Client: The target is a YD repeat-containing protein from Pseudomonadota: MAEEPSGTCRYFVTYSGVKLPLRLLNELDASQLENRNTYFRGYFDDQDHLVKLQKIVYSEIEMEHRYTYQSDGRLKHAEIIDAEGEVTAMAFD

The starting binder is a nanobody, numbered sequentially along its chain: QVQLQESGGGLVQPGGSLRLSCAASGSISSMDALGWYRQDPGKGRELVALILGEDITGYAGSVKGRFTISRDNAKNTVYLEMSSLKPEDTAVYYCNAGREVSPTHKEYFWGQGTQVTVSS

Where do they meet?

Consultant: The binder's CDR2 and nearby framework lie along target residues Ala89 to Asp93, while CDR1 and CDR3 face the target's Gly17–Val18–Lys19 loop and its surroundings. All structures are computed, and each effect comes from comparing predictions, not from measurement.

Client: Is the binder predicted to stick better with p.Tyr59Pro + p.Pro103Asn?

Consultant: No, predicted binding is worse. Binder Tyr59 hydrogen-bonds to target Ala91, backbone to backbone, and Pro103 grazes target Tyr15, Ser16 and Leu25. The variant has no reliable placement, so its contacts are unknown. Proline lacks an amide hydrogen, which may disrupt the backbone pairing.

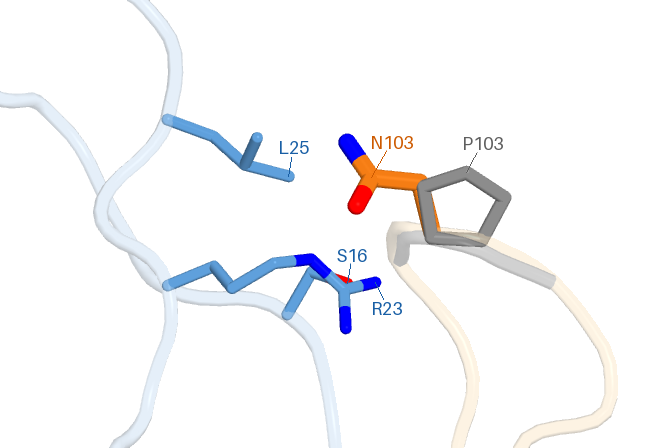
p.Pro103Asn overlaid on the parent pose near target Ser16, Arg23 and Leu25, with the old side chain gray, the new orange and target residues blue. Here and below, any dashes link polar atoms that lie close in one sampled model; some don't hold up in repeat predictions, and the text doesn't count them.

Client: What happens with p.Asp32Glu + p.Gly58Thr?

Consultant: Predicted binding deteriorates, and the pose becomes uncertain. Binder Asp32 rests against target Val18 and Lys19, while Gly58 skims target Met90, Ala91 and Phe92. Both swaps add bulk, so crowding is plausible.

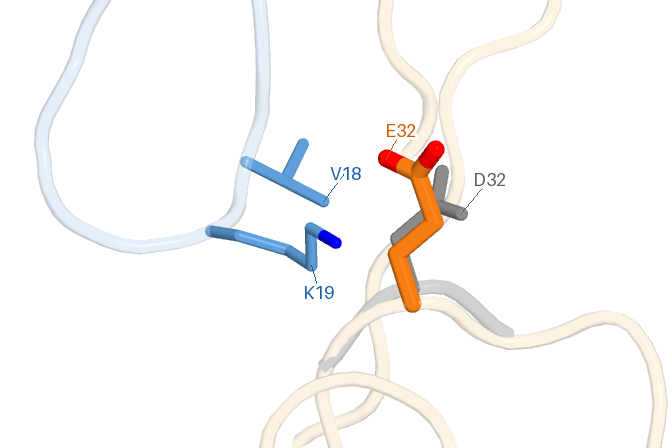
p.Asp32Glu overlaid on the parent pose beside target Val18 and Lys19.

Client: If we make p.Thr57Lys + p.Tyr108Asn, do we lose affinity?

Consultant: No, predicted affinity is kept, though the parent sequence stays. Binder Lys57 retains threonine's backbone bond to target Asp93, which needs no particular side chain. In CDR3, Asn108 only brushes target Val18, where tyrosine packs, suggesting the ring is dispensable.

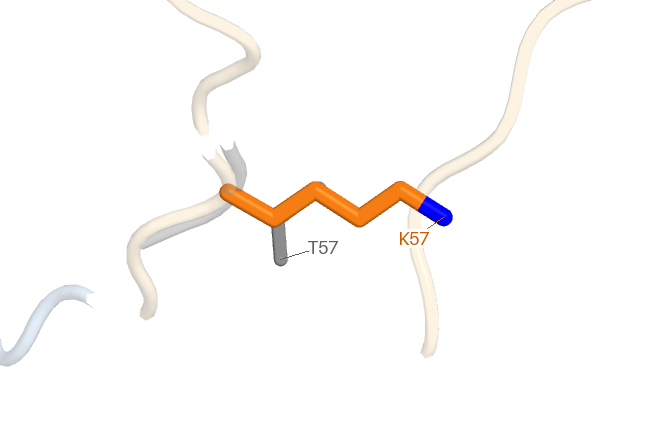
p.Thr57Lys, with no target residue close enough to draw.

Client: Does p.Asp32Ser + p.Thr57Tyr cost us anything?

Consultant: Yes, binding is predicted to weaken, with no dependable pose. Serine shortens the binder's reach toward target Val18 and Lys19 and drops a charge, while tyrosine adds a ring beside the backbone bond to target Asp93. Either could matter.

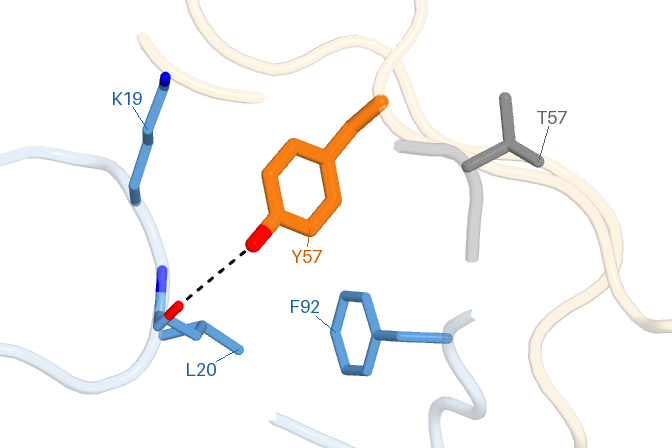
p.Thr57Tyr with target Lys19, Leu20 and Phe92.

Client: True or false: relative to the parent sequence, p.Leu50Ile + p.Gly58Thr would favor binding.

Consultant: False; the prediction disfavors it and leaves the placement unresolved. Binder Leu50 nestles against target Met90 and Phe92. Isoleucine and threonine both branch near the backbone, which may fit this hydrophobic patch poorly.

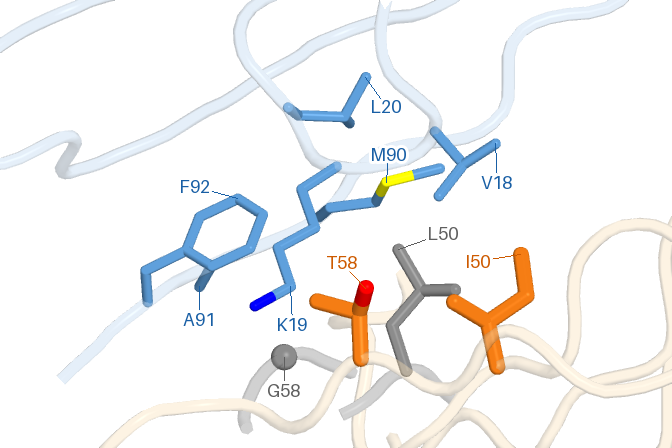
p.Leu50Ile + p.Gly58Thr with target Leu20, Met90 and Phe92.

Client: Does p.Leu50Arg + p.Lys106Arg make it stick better?

Consultant: No, modelled binding is worse and the pose doubtful. Arg50 would bring charge to that same hydrophobic patch. Binder Lys106 bonds to the target's Tyr15 backbone and lies along Gly17 and Val18, where arginine's broader tip may not fit.

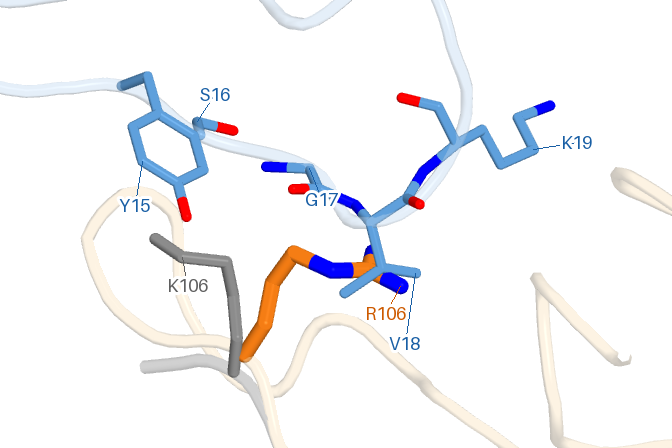
p.Lys106Arg overlaid on the parent pose along target Tyr15 to Lys19.

Client: What happens with p.Gly53Gln + p.Gly58Met?

Consultant: Binding is expected to deteriorate, and no convincing complex emerges. These CDR2 glycines lightly touch target Lys19 and Met90 to Phe92, respectively. Light contact need not mean spare room, and glycine also allows unusual backbone angles.

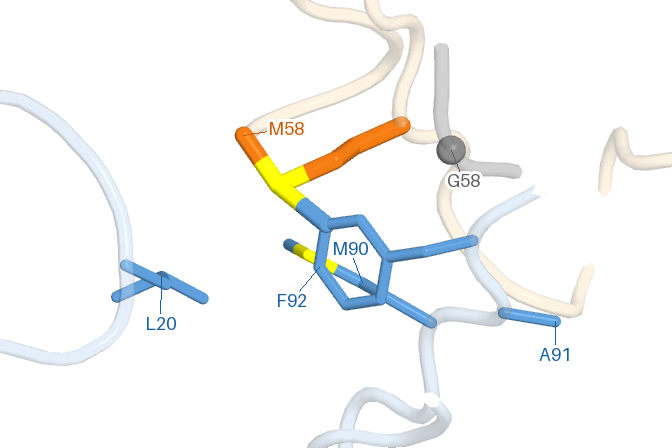
p.Gly58Met with target Leu20, Met90, Ala91 and Phe92.

Client: If we make p.Gly98Phe + p.Lys106Leu, do we lose affinity?

Consultant: Yes, predicted affinity falls, without a trustworthy pose. In CDR3, Gly98 grazes target Val18, where a ring might clash, and Leu106 cannot make lysine's hydrogen bond to target Tyr15.

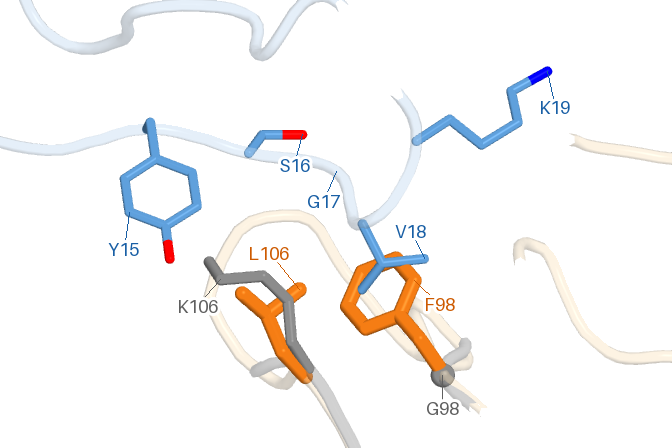
p.Gly98Phe + p.Lys106Leu overlaid on the parent pose near target Tyr15 to Lys19.

Client: Does p.Gly58Pro + p.Gly98His cost us anything?

Consultant: Yes, the model expects weaker binding and cannot place the binder securely. Proline would stiffen its backbone between the bonds to target Asp93 and Ala91, and histidine may crowd target Val18.

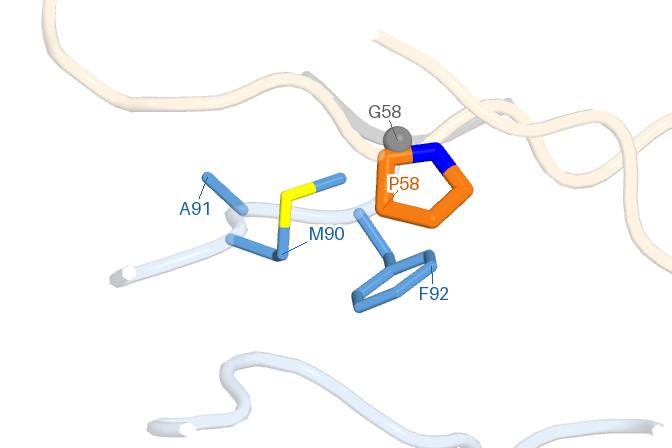
p.Gly58Pro overlaid on the parent pose beside target Met90, Ala91 and Phe92.

Client: True or false: p.Ala33Phe + p.Gly98Ile would favor binding.

Consultant: False; it is predicted to disfavor binding, with the docking unclear. Binder Ala33 and Gly98 both face target Val18. Hydrophobic groups suit valine chemically, but these may be too large.

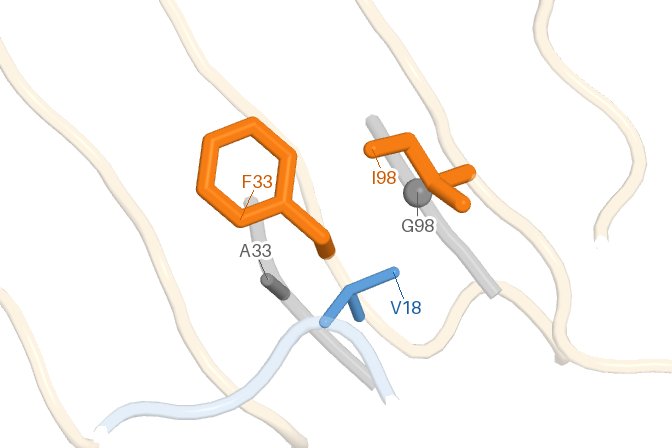
p.Ala33Phe + p.Gly98Ile around target Val18.

Client: Does p.Asp32Leu + p.Tyr59Phe make it stick better?

Consultant: No, computed binding is worse and the placement unreliable. Binder Phe59 should still permit the backbone bond to target Ala91, while Leu32 removes a negative charge near target Lys19. Charge alone is doubtful as an explanation, since the variant with Glu32 also suffers.

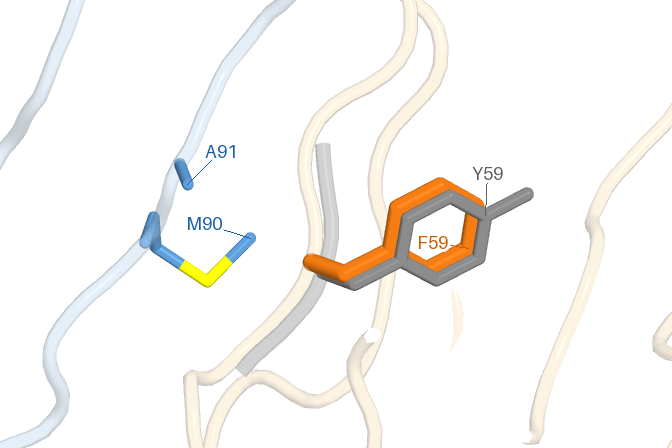
p.Tyr59Phe beside target Met90 and Ala91.

Client: What happens with p.Gly58Met + p.Gly98Phe?

Consultant: Predicted binding deteriorates, again without a settled pose. Large side chains replace the binder glycines facing target Met90 to Phe92 and Val18, possibly wedging the surfaces apart.

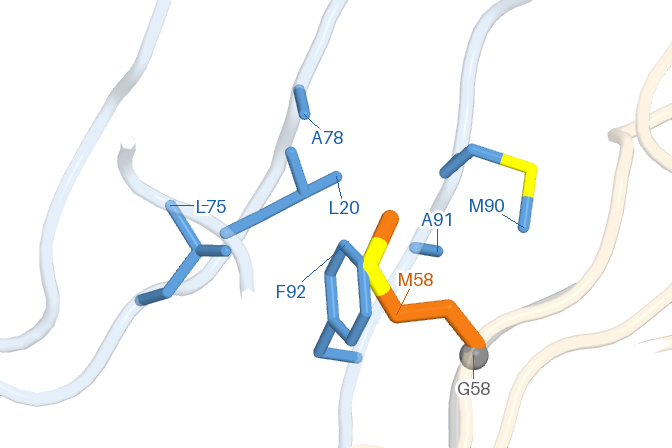
p.Gly58Met overlaid on the parent pose near target Leu20, Leu75, Met90 and Phe92.

Client: If we make p.Gly53Ser + p.Gly58Trp, do we lose affinity?

Consultant: Yes, modelled affinity falls and the pose is uncertain. Binder Ser53 is a small addition near target Lys19, but Trp58 would put the largest side chain against the target strand. I suspect that more, though neither swap is isolated.

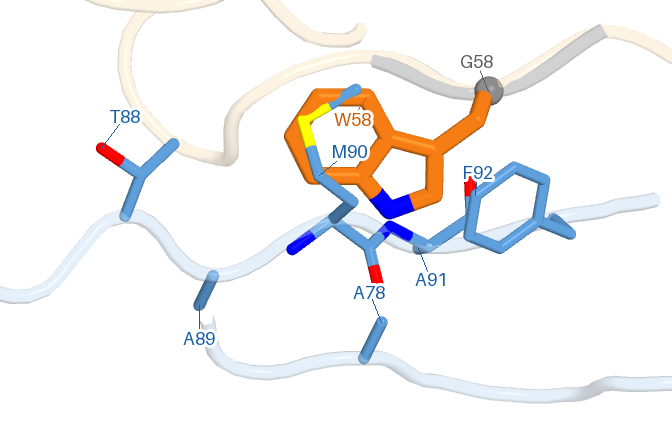
p.Gly58Trp overlaid on the parent pose near target Ala78 and Thr88 to Phe92.

Client: Does p.Ile56Trp + p.Glu100Gln cost us anything?

Consultant: Yes, predicted binding drops, with no credible placement. Binder Ile56 leans on target Phe92, where tryptophan may be oversized. Glu100 hydrogen-bonds to target Ser16 and Gly17 and forms a salt bridge with Arg23, which neutral glutamine cannot do.

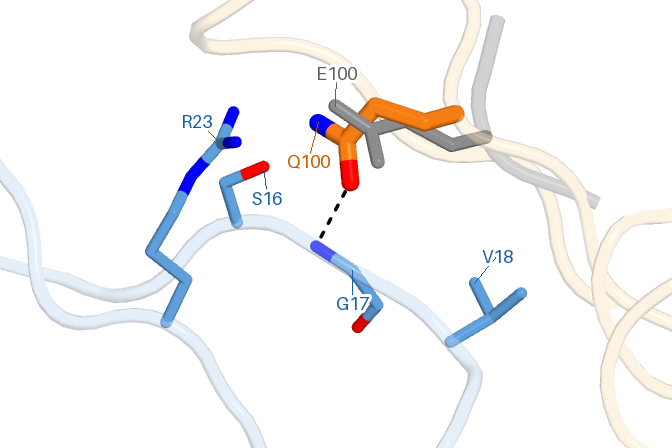
p.Glu100Gln with target Ser16, Gly17, Val18 and Arg23.

Client: True or false: p.Gly58Leu + p.Pro103Ala would favor binding.

Consultant: False; the prediction disfavors it and offers no firm pose. Leucine may overfill the binder's gap against target Met90 to Phe92, and alanine may loosen CDR3 near target Ser16 and Leu25.

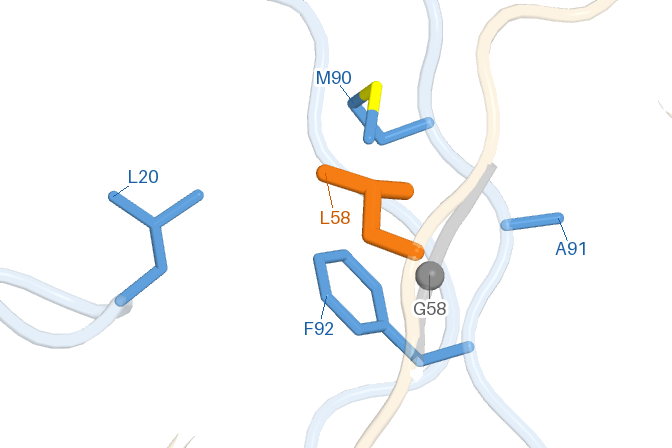
p.Gly58Leu overlaid on the parent pose near target Leu20, Met90, Ala91 and Phe92.

Client: Does p.Ser102Asp + p.Lys106Asp make it stick better?

Consultant: Yes, predicted binding improves greatly, and this becomes the parent sequence. Binder Asp106 trades lysine's bond to target Tyr15 for hydrogen bonds to Ser16 and the Gly17 backbone, still touching Val18. Binder Tyr108 gains a bond to Gly17 too, while Leu50 exchanges target Met90 for Leu20.

A short hydrogen-bond acceptor seems to suit this loop, and negative charge may complement nearby target Lys19 and Arg23. Position 102 makes no lasting contact before or after, but its charge could contribute, so the credit cannot be divided.

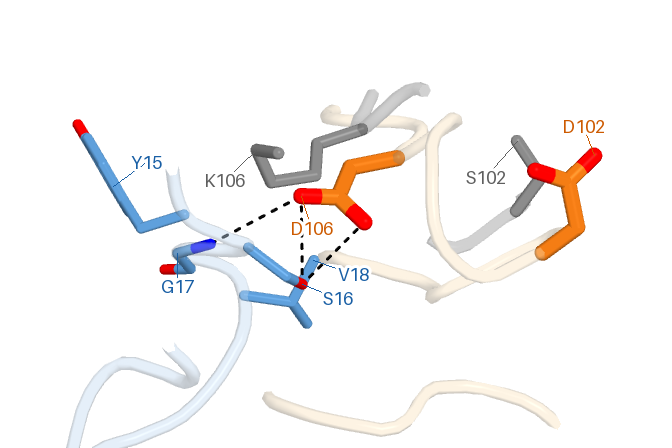
p.Ser102Asp + p.Lys106Asp with target Tyr15, Ser16, Gly17 and Val18.

Client: What happens with p.Tyr59Gly + p.Glu100Asp?

Consultant: Predicted binding deteriorates sharply, and the pose is no longer dependable. Binder Gly59 may leave the backbone too flexible to pair with target Ala91. Asp100 keeps glutamate's charge but may fall short of target Ser16 and Arg23.

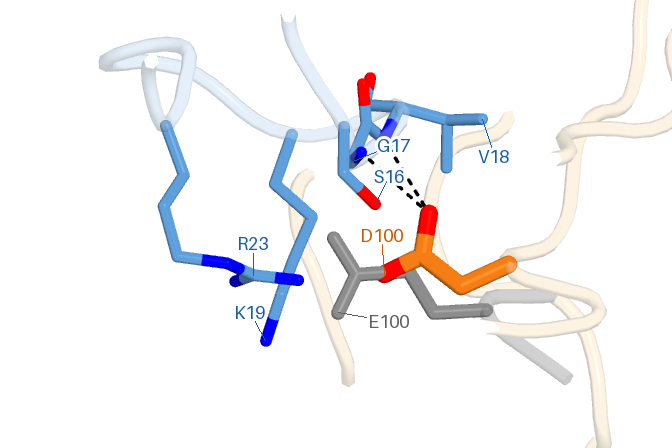
p.Glu100Asp with target Ser16 to Lys19 and Arg23.

Client: If we make p.Thr57Lys + p.Tyr59Trp, do we lose affinity?

Consultant: Yes, computed affinity falls. Both backbone pairings survive, Lys57 adds a bond to target Asp93, and Trp59 settles against target Ala91 and Asp93. However, binder Leu50 loses target Phe92, and binder Lys64 loses Ala91. Since Lys57 appears in a neutral round, tryptophan may be displacing its neighbors, though that earlier parent differs.

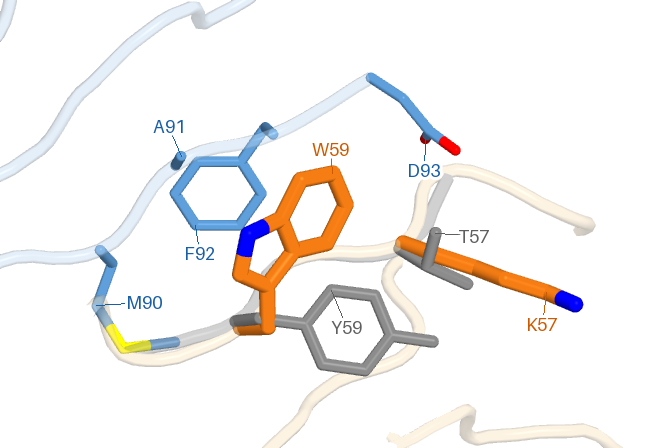
p.Thr57Lys + p.Tyr59Trp along target Met90 to Asp93.

Client: Does p.Ile56Asn + p.Tyr108Thr cost us anything?

Consultant: No, it gains predicted binding and becomes the parent sequence. Binder Ile56 by now only skims target Phe92, whereas Asn56 fits against both Phe92 and Arg74, a charged neighbor that may prefer a polar partner. Thr108 gives up tyrosine's backbone bonds to target Gly17 and Val18, merely brushing Val18.

Binder Leu52 also reaches target Leu75, and Ala33 and Glu100 gain Lys19, though Asp32 loses Lys19, Ala33 loses Val18 and Glu100 loses its Ser16 bond. The binder may be reseating, and neither swap can be credited alone.

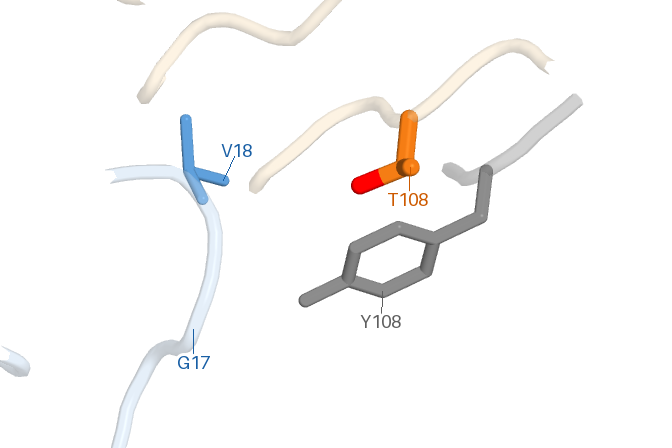
p.Tyr108Thr beside target Gly17 and Val18.

Client: Which design is best overall?

Consultant: The one carrying p.Ile56Asn + p.Ser102Asp + p.Lys106Asp + p.Tyr108Thr. It is predicted to bind far better than the start, with moderate confidence in its interface.

Its sequence is: QVQLQESGGGLVQPGGSLRLSCAASGSISSMDALGWYRQDPGKGRELVALILGEDNTGYAGSVKGRFTISRDNAKNTVYLEMSSLKPEDTAVYYCNAGREVDPTHDETFWGQGTQVTVSS

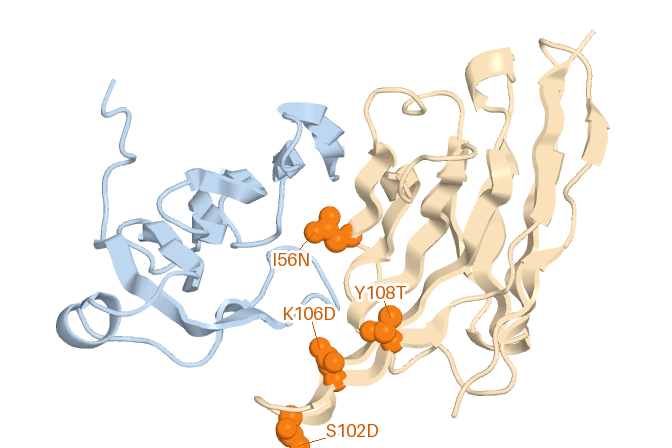
The final complex, target pale blue and binder pale orange, with side chains that differ from the start as orange spheres.

Client: What does this target want from a binder?

Consultant: The predictions favor backbone pairing from binder positions 57, 59 and 61 to target Asp93, Ala91 and Ala89. Alongside it, binder Leu47, Leu50 and Leu52 supply hydrophobic cover for target Met90, Leu20, Leu75 and Phe92.

Around that core, they favor acidic and polar groups: binder Glu100 forming salt bridges with target Lys19 and Arg23, Asp55 and Asn56 meeting target Arg74, and Asp106 bonding to target Ser16. Position 108 needs no aromatic ring.

They disfavor enlarging binder Ala33, Gly53, Gly58 or Gly98, and replacing Asp32, Leu50, Tyr59 or Glu100. Because every swap comes paired with another, these cautions are inferences, best supported at Gly58 and Gly98.